# Changing a minibinder against histidinol-phosphatase

Target, histidinol-phosphatase from Rhodobacterales: MISVRDAVGPLYGLIDQPYIGERFEGGLGQSVVTGPQGTLPLGVRRPRPLAEAILFTTFPEVGTEAEGAAFRRVAAGARLVRYGTDCYAYALIAAGQIDLVIEAGLQAYDVQAPIAVIEAAGGLVTDWQGRPVLEGGQVLAAANRTVHAEAMALLNR

Starting binder: GDDDLAKDPNFLVLRLYTVPIDDVDPDNRVLLKSTVVKAGEAATKSATIAKGDALIVRIKQGGDPLIIRIPFTTDDTKKTVIDKPSLPPKNN

The predicted pose of the binder on its target:
């Protein structure tokens, strides 16, 4: 993952998946995925409720025990939960394939490219309180404001 | 040199240049920083760019370089963050 930022936030992000030859770029006028078959525009999935949502995270043991319990409240309401895709899950939001990624304990270098790519595709990335998450920590990435709001309410119950 | 390392996909060579905002000639770029990032490691590099100039970010990892151009019309300070480069697949 590569990002360029200023004092305000990410300007440009790149998520590279070399095993499948895909490269996701967002910001500075870019909103594309480039692969062996050419370049296609990015775009998030259409809005839908959490009960119809696809949720990804890296490991089922999300963060601390309390953070894991918060994640499991969201996971219990989602249509489908998957694990083990690392930063590629964020690219799948931008590509319109999934609705949510929820993680905790992330570093600054884990989040900045995902923010740029997802925002260029029409999604949003916040902490679990709906605030900017530029320095990492608790990350809520979503395809739309509807599923984001539902997930955030459950994370904070 | 650094260009030889950029042919190896285990390394990413990052170069930051400045150029006047309207100048598109690659020969007129002024090198500010050059660094090598090993795949799987994270690095952060920053450069200060004068108002009226552009920052050129040149990134090469095993293939043709990616070039990003960022014009600055208002501020003298810019921060560039390099995240964790991925290893490209070994197809050969």
């Amino acid at each position: 993952m590569i990002s360029v930022r200023d004092a305000v936030g990410p300007l440009y992000g790149l998520i590279d998946q070399p095993y499948i030859g895909e490269r996701f770029e967002g910001g500075l006028g870019q909103s594309v995925v480039t692969g062996p078959q050419g370049t296609l525009p990015l775009g998030v999935r259409r809005p839908r409720p959490l009960a119809e949502a696809i949720l990804f995270t890296t490991f089922p043991e999300v963060g601390t025990e309390a953070e894991g319990a918060a994640f499991r409240r969201v996971a219990a309401g989602a249509r489908l939960v998957r694990y083990g895709t690392d930063c590629y899950a964020y690219a799948l939001i931008a590509a319109g394939q999934i609705d949510l990624v929820i993680e905790a304990g992330l570093q600054a270098y884990d989040v900045q490219a995902p923010i740029a790519v997802i925002e260029a595709a029409g999604g949003l990335v916040t902490d679990w309180q709906g605030r900017p998450v530029l320095e990492g920590g608790q990350v809520l990435a979503a395809a739309n404001r509807t599923v984001h709001a539902e997930a955030m309410a459950l994370l904070n119950r | 040199g650094d260009d030889d390392l950029a042919k190896d996909p285990n390394f990413l060579v990052l170069r930051l240049y400045t150029v006047p905002i309207d100048d598109v000639d690659p020969d007129n770029r002024v090198l500010l920083k050059s660094t090598v990032v090993k795949a799987g490691e994270a690095a952060t590099k920053s450069a200060t760019i004068a108002k009226g100039d552009a920052l050129i970010v040149r990134i090469k990892q095993g293939g043709d370089p990616l070039i990003i151009r960022i014009p600055f019309t208002t501020d003298d300070t810019k921060k560039t963050v390099i995240d964790k480069p991925s290893l490209p697949p070994k197809n050969n």

All structures and outcomes here are computed predictions rather than measurements.

## Strands facing the target's N-terminus

Problem 1. Binder Ile70 rests against target Val4 and Leu28, Lys78 grazes target Arg5 and Asp6, and Val81 grazes target Ser3 and Val4. What do Ile70 to Leu, Lys78 to Gly and Val81 to Thr do together?

Solution. The variant underperforms in silico, so the starting binder remains the reference, the design to beat. No reliable complex emerges, and no single change can be blamed.

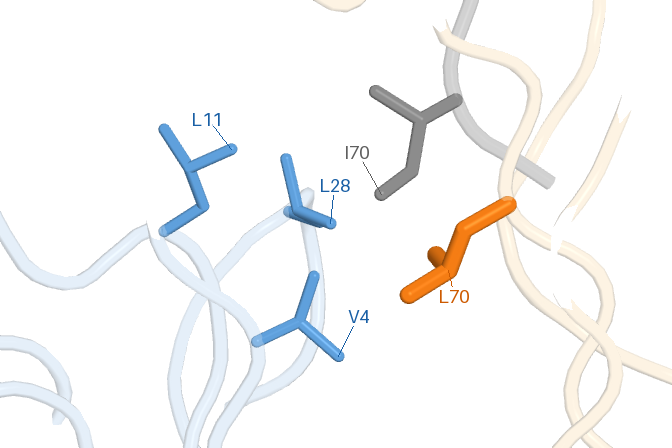
Ile70 to Leu (old side chain gray, new orange) with target Val4, Leu11 and Leu28 (blue). In every panel, a dashed line is a polar contact in that particular model; the text counts only contacts that most of the models share.

Problem 2. What about Val81 to Asn alone, beside target Ser3 and Val4?

Solution. It is predicted to impair binding, and the binder's placement becomes uncertain. Asparagine favors strands less than valine does, a possible cause.

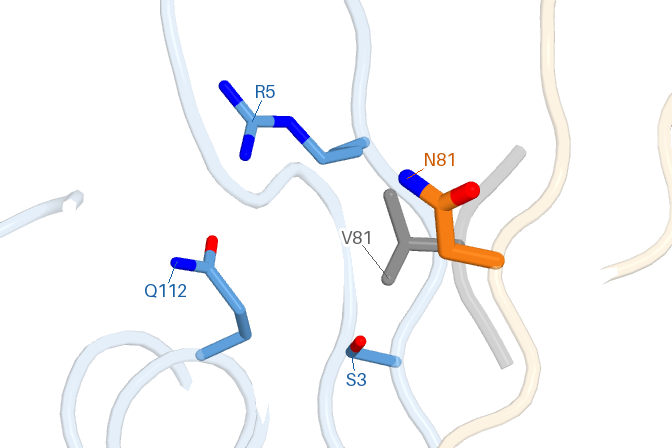
Val81 to Asn with target Ser3, Arg5 and Gln112.

Problem 3. Binder Leu66 meets target Leu14, and Asp83 meets target Ile2. How do Leu66 to Ile and Asp83 to Leu fare?

Solution. The pair outperforms in silico and becomes the reference. Both contacts persist, Ile66 also reaches target Arg23, and binder Ser86 gains a hydrogen bond to target Asp16. Leucine plausibly suits the nonpolar Ile2, though this round cannot separate the changes.

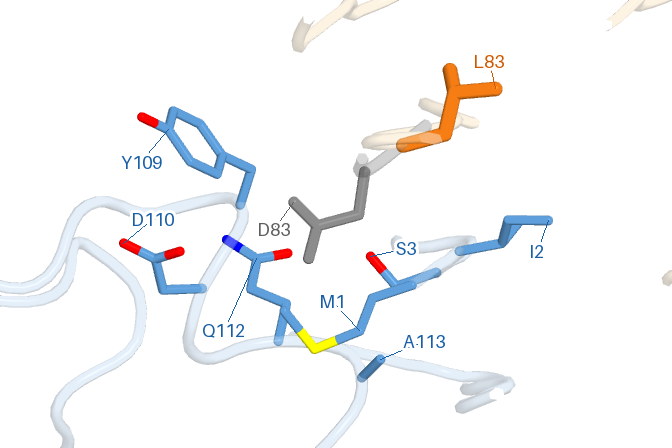
Asp83 to Leu with target residues including Met1, Ile2 and Tyr109.

Problem 4. Binder Leu12 now only brushes target Ile2. What follows from Leu12 to Asn?

Solution. Predicted binding weakens. Asn12 makes no lasting target contact, and Ser86 loses its new hydrogen bond. A polar amide may unsettle the nonpolar packing nearby.

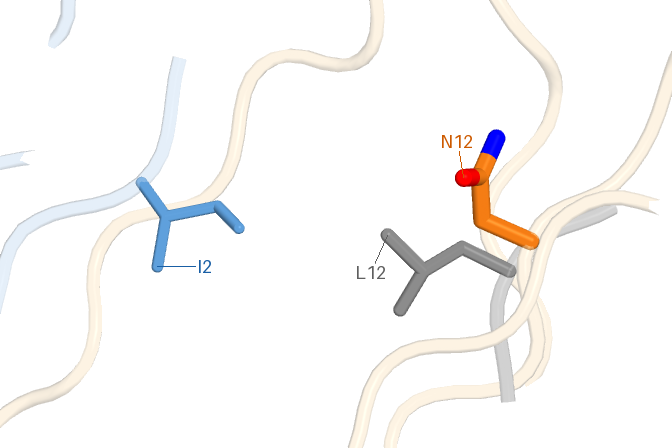
Leu12 to Asn with target Ile2.

Problem 5. Binder Val81 lightly contacts target Ile2, Ser3 and Val4. How does Val81 to Tyr compare?

Solution. It underperforms badly in silico, with no dependable placement. Together with round 2, this suggests that the site prefers a compact, nonpolar side chain.

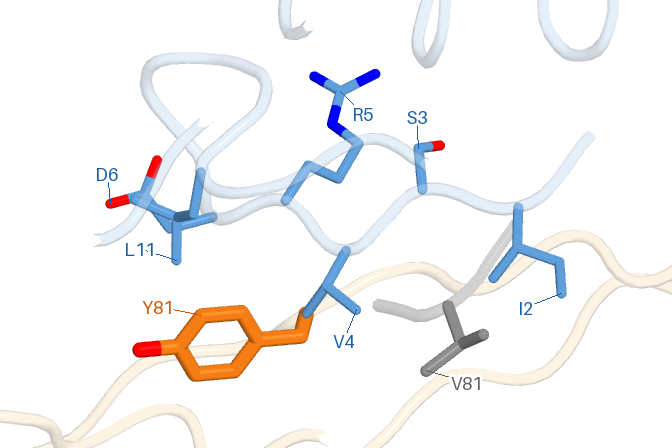
Val81 to Tyr, laid onto the earlier design's pose, with target residues including Ile2, Ser3 and Val4.

Problem 6. Binder Lys79 lies against target Leu11. What does Lys79 to Arg do?

Solution. Predicted binding is about the same, so lysine stays. Arginine skims target Arg5, Asp6 and Leu11; one long, positive side chain seems to serve like the other.

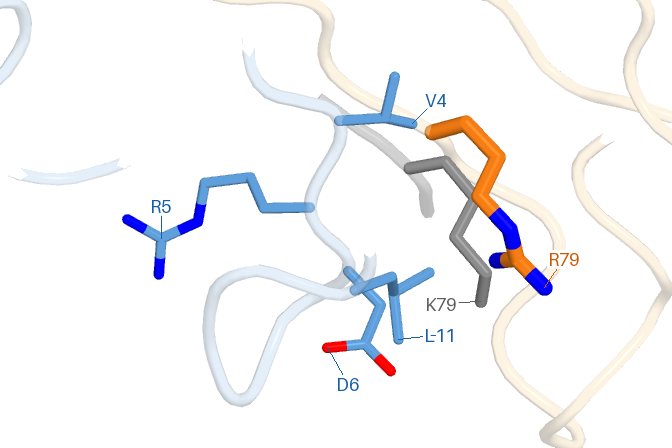
Lys79 to Arg with target Val4, Arg5, Asp6 and Leu11.

## Backbone contacts and flanking loops

Problem 7. Binder Asp76 touches the like-charged target Asp6 and hydrogen-bonds to the backbone of target Ala7. Binder Lys84 pairs backbones with target Met1 and leans on target Tyr109. What happens with Asp76 to Val and Lys84 to Met?

Solution. They are predicted to impair binding severely, leaving no trustworthy complex. Losing polar interactions may outweigh any relief of repulsion, but either change could be responsible.

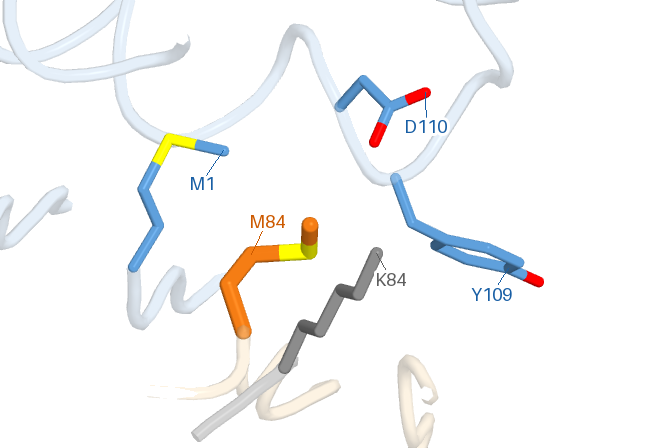
Lys84 to Met with target Met1, Tyr109 and Asp110.

Problem 8. Binder Val57 grazes target Val4, Lys84 engages target Met1 and Tyr109, and Pro89 rests on target Pro18 and Tyr19. What of Val57 to Met, Lys84 to Pro and Pro89 to Ile?

Solution. The trio underperforms by a wide margin in silico and cannot be placed reliably. Proline lacks a backbone amide hydrogen and could disrupt pairing with Met1, though the other changes may contribute.

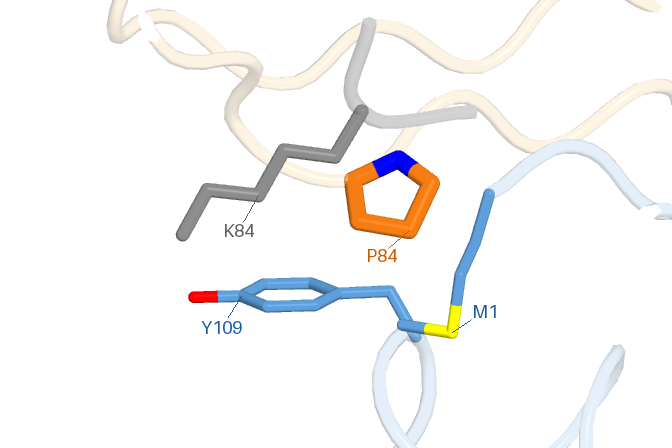
Lys84 to Pro with target Met1 and Tyr109.

Problem 9. Binder Thr73, in a loop, brushes target Asp6 and Leu11. Does Thr73 to Ile matter?

Solution. It roughly ties in silico and is not kept. Ile73 grazes target Leu28 and binder Thr74 gains a hydrogen bond to target Asp6, with no evident net benefit.

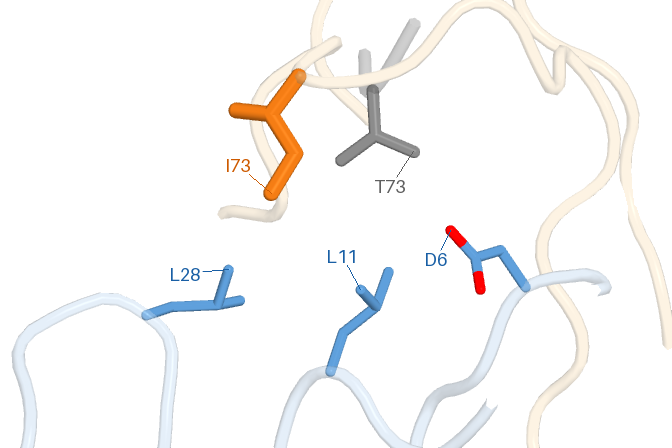
Thr73 to Ile with target Asp6, Leu11 and Leu28.

## The nonpolar surface around target Ile2 and Val4

Problem 10. Binder Ile70 contacts target Val4 and Leu28. How does Ile70 to Val fare?

Solution. It is predicted to improve binding and joins the reference. Val70 keeps both contacts, and binder Ile82 now meets target Gln112. A smaller side chain that still branches near the backbone may let the strands settle closer.

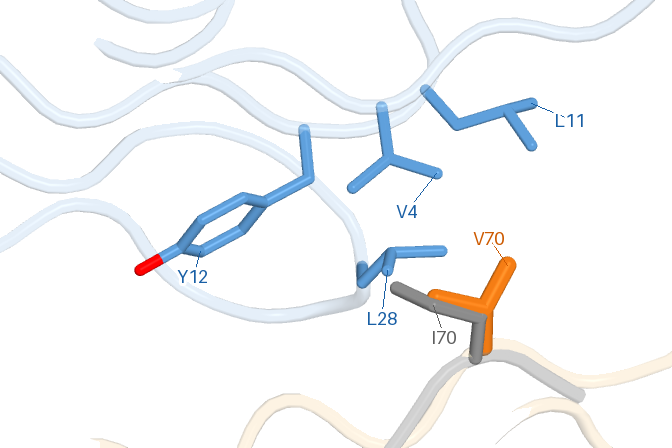
Ile70 to Val with target Val4, Leu11, Tyr12 and Leu28.

Problem 11. Binder Leu83 sits against target Ile2. What does the reversal, Leu83 to Asp, do?

Solution. The variant underperforms in silico. Asp83 still meets Ile2, but binder Ile82 loses contact with target Arg5. In this setting, leucine appears the better partner for a nonpolar neighbor.

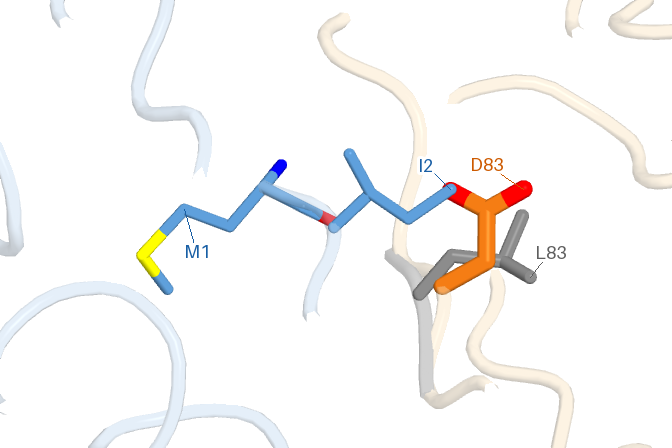
Leu83 to Asp with target Met1 and Ile2.

Problem 12. Binder Ile59 and Leu83 press on target Ile2, which binder Leu12 brushes. What results from Leu12 to Ala, Ile59 to Val and Leu83 to Asp?

Solution. The combination outperforms in silico, and all three enter the reference. Val59 retains Ile2, Ala12 has no stable target contact, and Asp83 skims target Met1 and Ile2. Binder Ile66 picks up target Ile2 and Arg23, and Val81 settles on target Val4, while Ile82 loses target Arg5 and Gln112. Smaller side chains may allow repacking that accommodates an aspartate disfavored on its own.

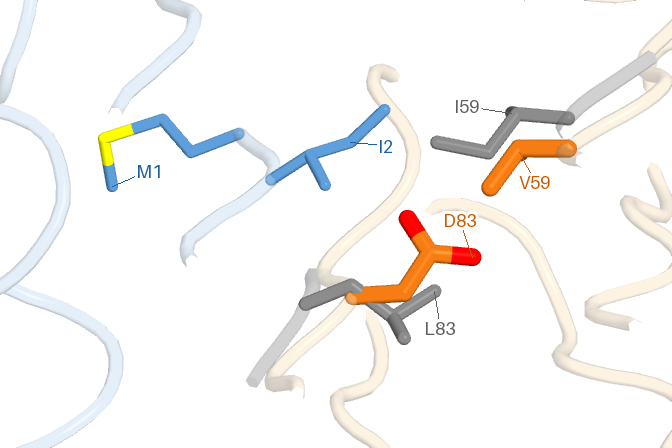
Leu83 to Asp and Ile59 to Val with target Met1 and Ile2.

Problem 13. Binder Lys79 still lies against target Leu11. What about Lys79 to Tyr?

Solution. Predicted binding improves, and Tyr79 is carried forward. It covers target Val4 and Leu11, while binder Val70 leaves Val4 and binder Asp76 parts from target Asp6. The ring probably suits this nonpolar patch better than lysine or arginine, and reduced repulsion may help.

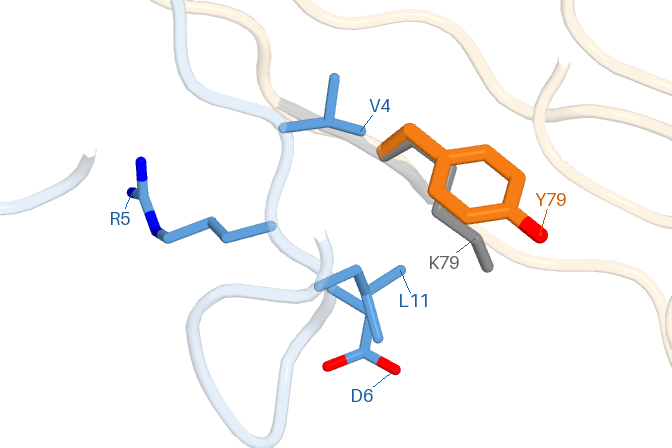
Lys79 to Tyr with target Val4, Arg5, Asp6 and Leu11.

## The rim and its surroundings

Problem 14. Binder Lys45, on a strand, has no consistent target partner. What does Lys45 to Leu do?

Solution. Predicted binding hardly moves, and the reference stands. Leucine finds no partner either, which probably explains the tie.

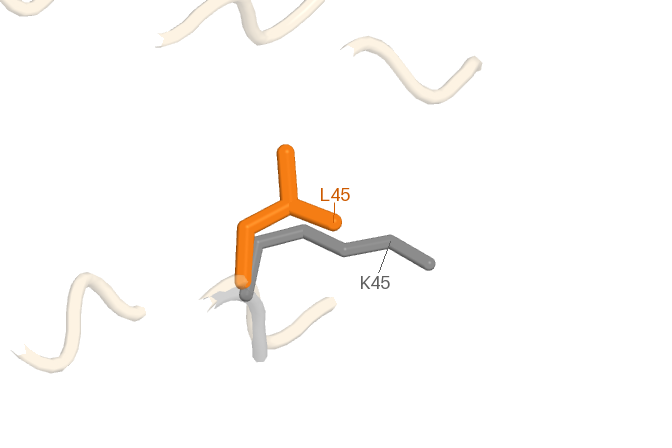
Lys45 to Leu, with no target residue close enough to draw.

Problem 15. Binder Lys78 grazes target Arg5, Asp6 and Ala7. How does Lys78 to Asp compare?

Solution. It performs similarly in silico and is not adopted. The same faint contacts remain, suggesting that charge matters little here.

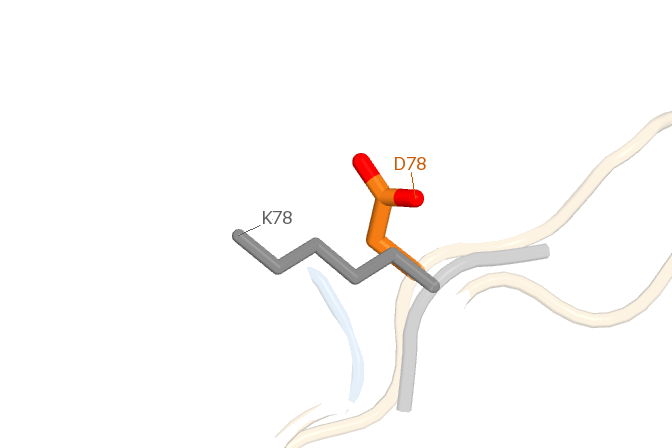
Lys78 to Asp, with no target residue near enough to show.

Problem 16. Beside those same target residues, what does Lys78 to Leu do?

Solution. Predicted binding holds level, so lysine stays. Leucine skims the same residues, presumably too loosely for its nonpolar surface to count.

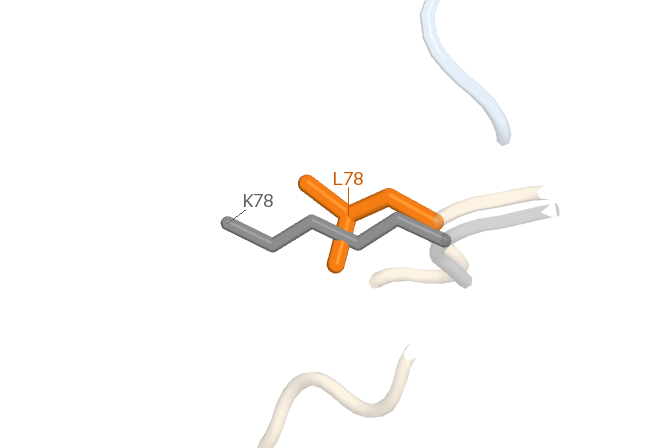
Lys78 to Leu, with no target residue within drawing range.

Problem 17. Binder Pro71, in a loop, rests on target Leu28. What follows from Pro71 to Val?

Solution. The change is predicted to impair binding greatly, and no reliable complex is modelled. Proline's rigid ring may hold the loop in a shape that fits Leu28.

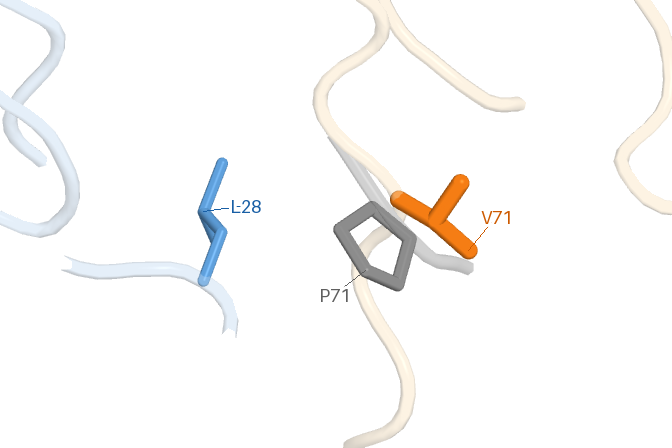
Pro71 to Val, laid onto the earlier design's pose, with target Leu28.

## The whole interface

The best design comes from round 13 and far outperforms the start in silico. It carries Leu12 to Ala, Ile59 to Val, Leu66 to Ile, Ile70 to Val and Lys79 to Tyr, with position 83 back at aspartate.

Final binder: GDDDLAKDPNFAVLRLYTVPIDDVDPDNRVLLKSTVVKAGEAATKSATIAKGDALIVRVKQGGDPIIIRVPFTTDDTKYTVIDKPSLPPKNN

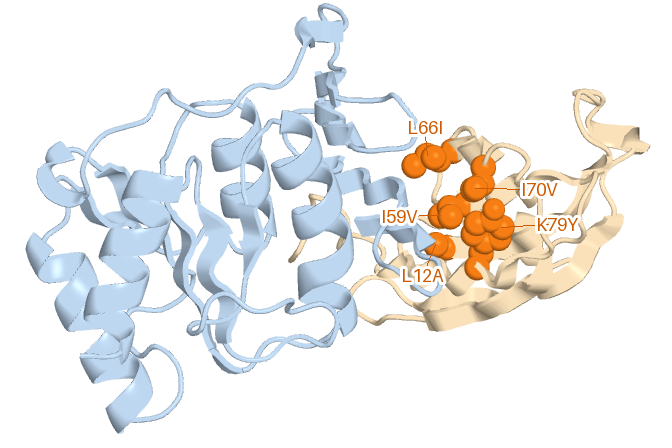
The final complex, with the target pale blue, the binder pale orange and side chains that differ from the start as orange spheres.

The predictions favor a binder strand paired with the target's N-terminal strand: binder Thr80, Ile82 and Lys84 make backbone hydrogen bonds to target Arg5, Ser3 and Met1. Positive Lys84 also forms a salt bridge with target Asp110, and polar Ser86 hydrogen-bonds to target Asp16.

Around that strand, they favor branched nonpolar side chains, with binder Val59 and Ile66 on target Ile2, Val81 on target Val4, Ile68 on target Tyr12 and Val70 on target Leu28. They also favor aromatic Tyr79 over target Val4 and Leu11, and rigid Pro71 beside Leu28.

Binder positions 45, 73 and 78 tolerate the single changes tried, while position 83 is best judged together with its neighbors. The predictions argue against asparagine at 12, polar or bulky residues at 81, valine at 71 and, on evidence from combined changes only, replacing Lys84.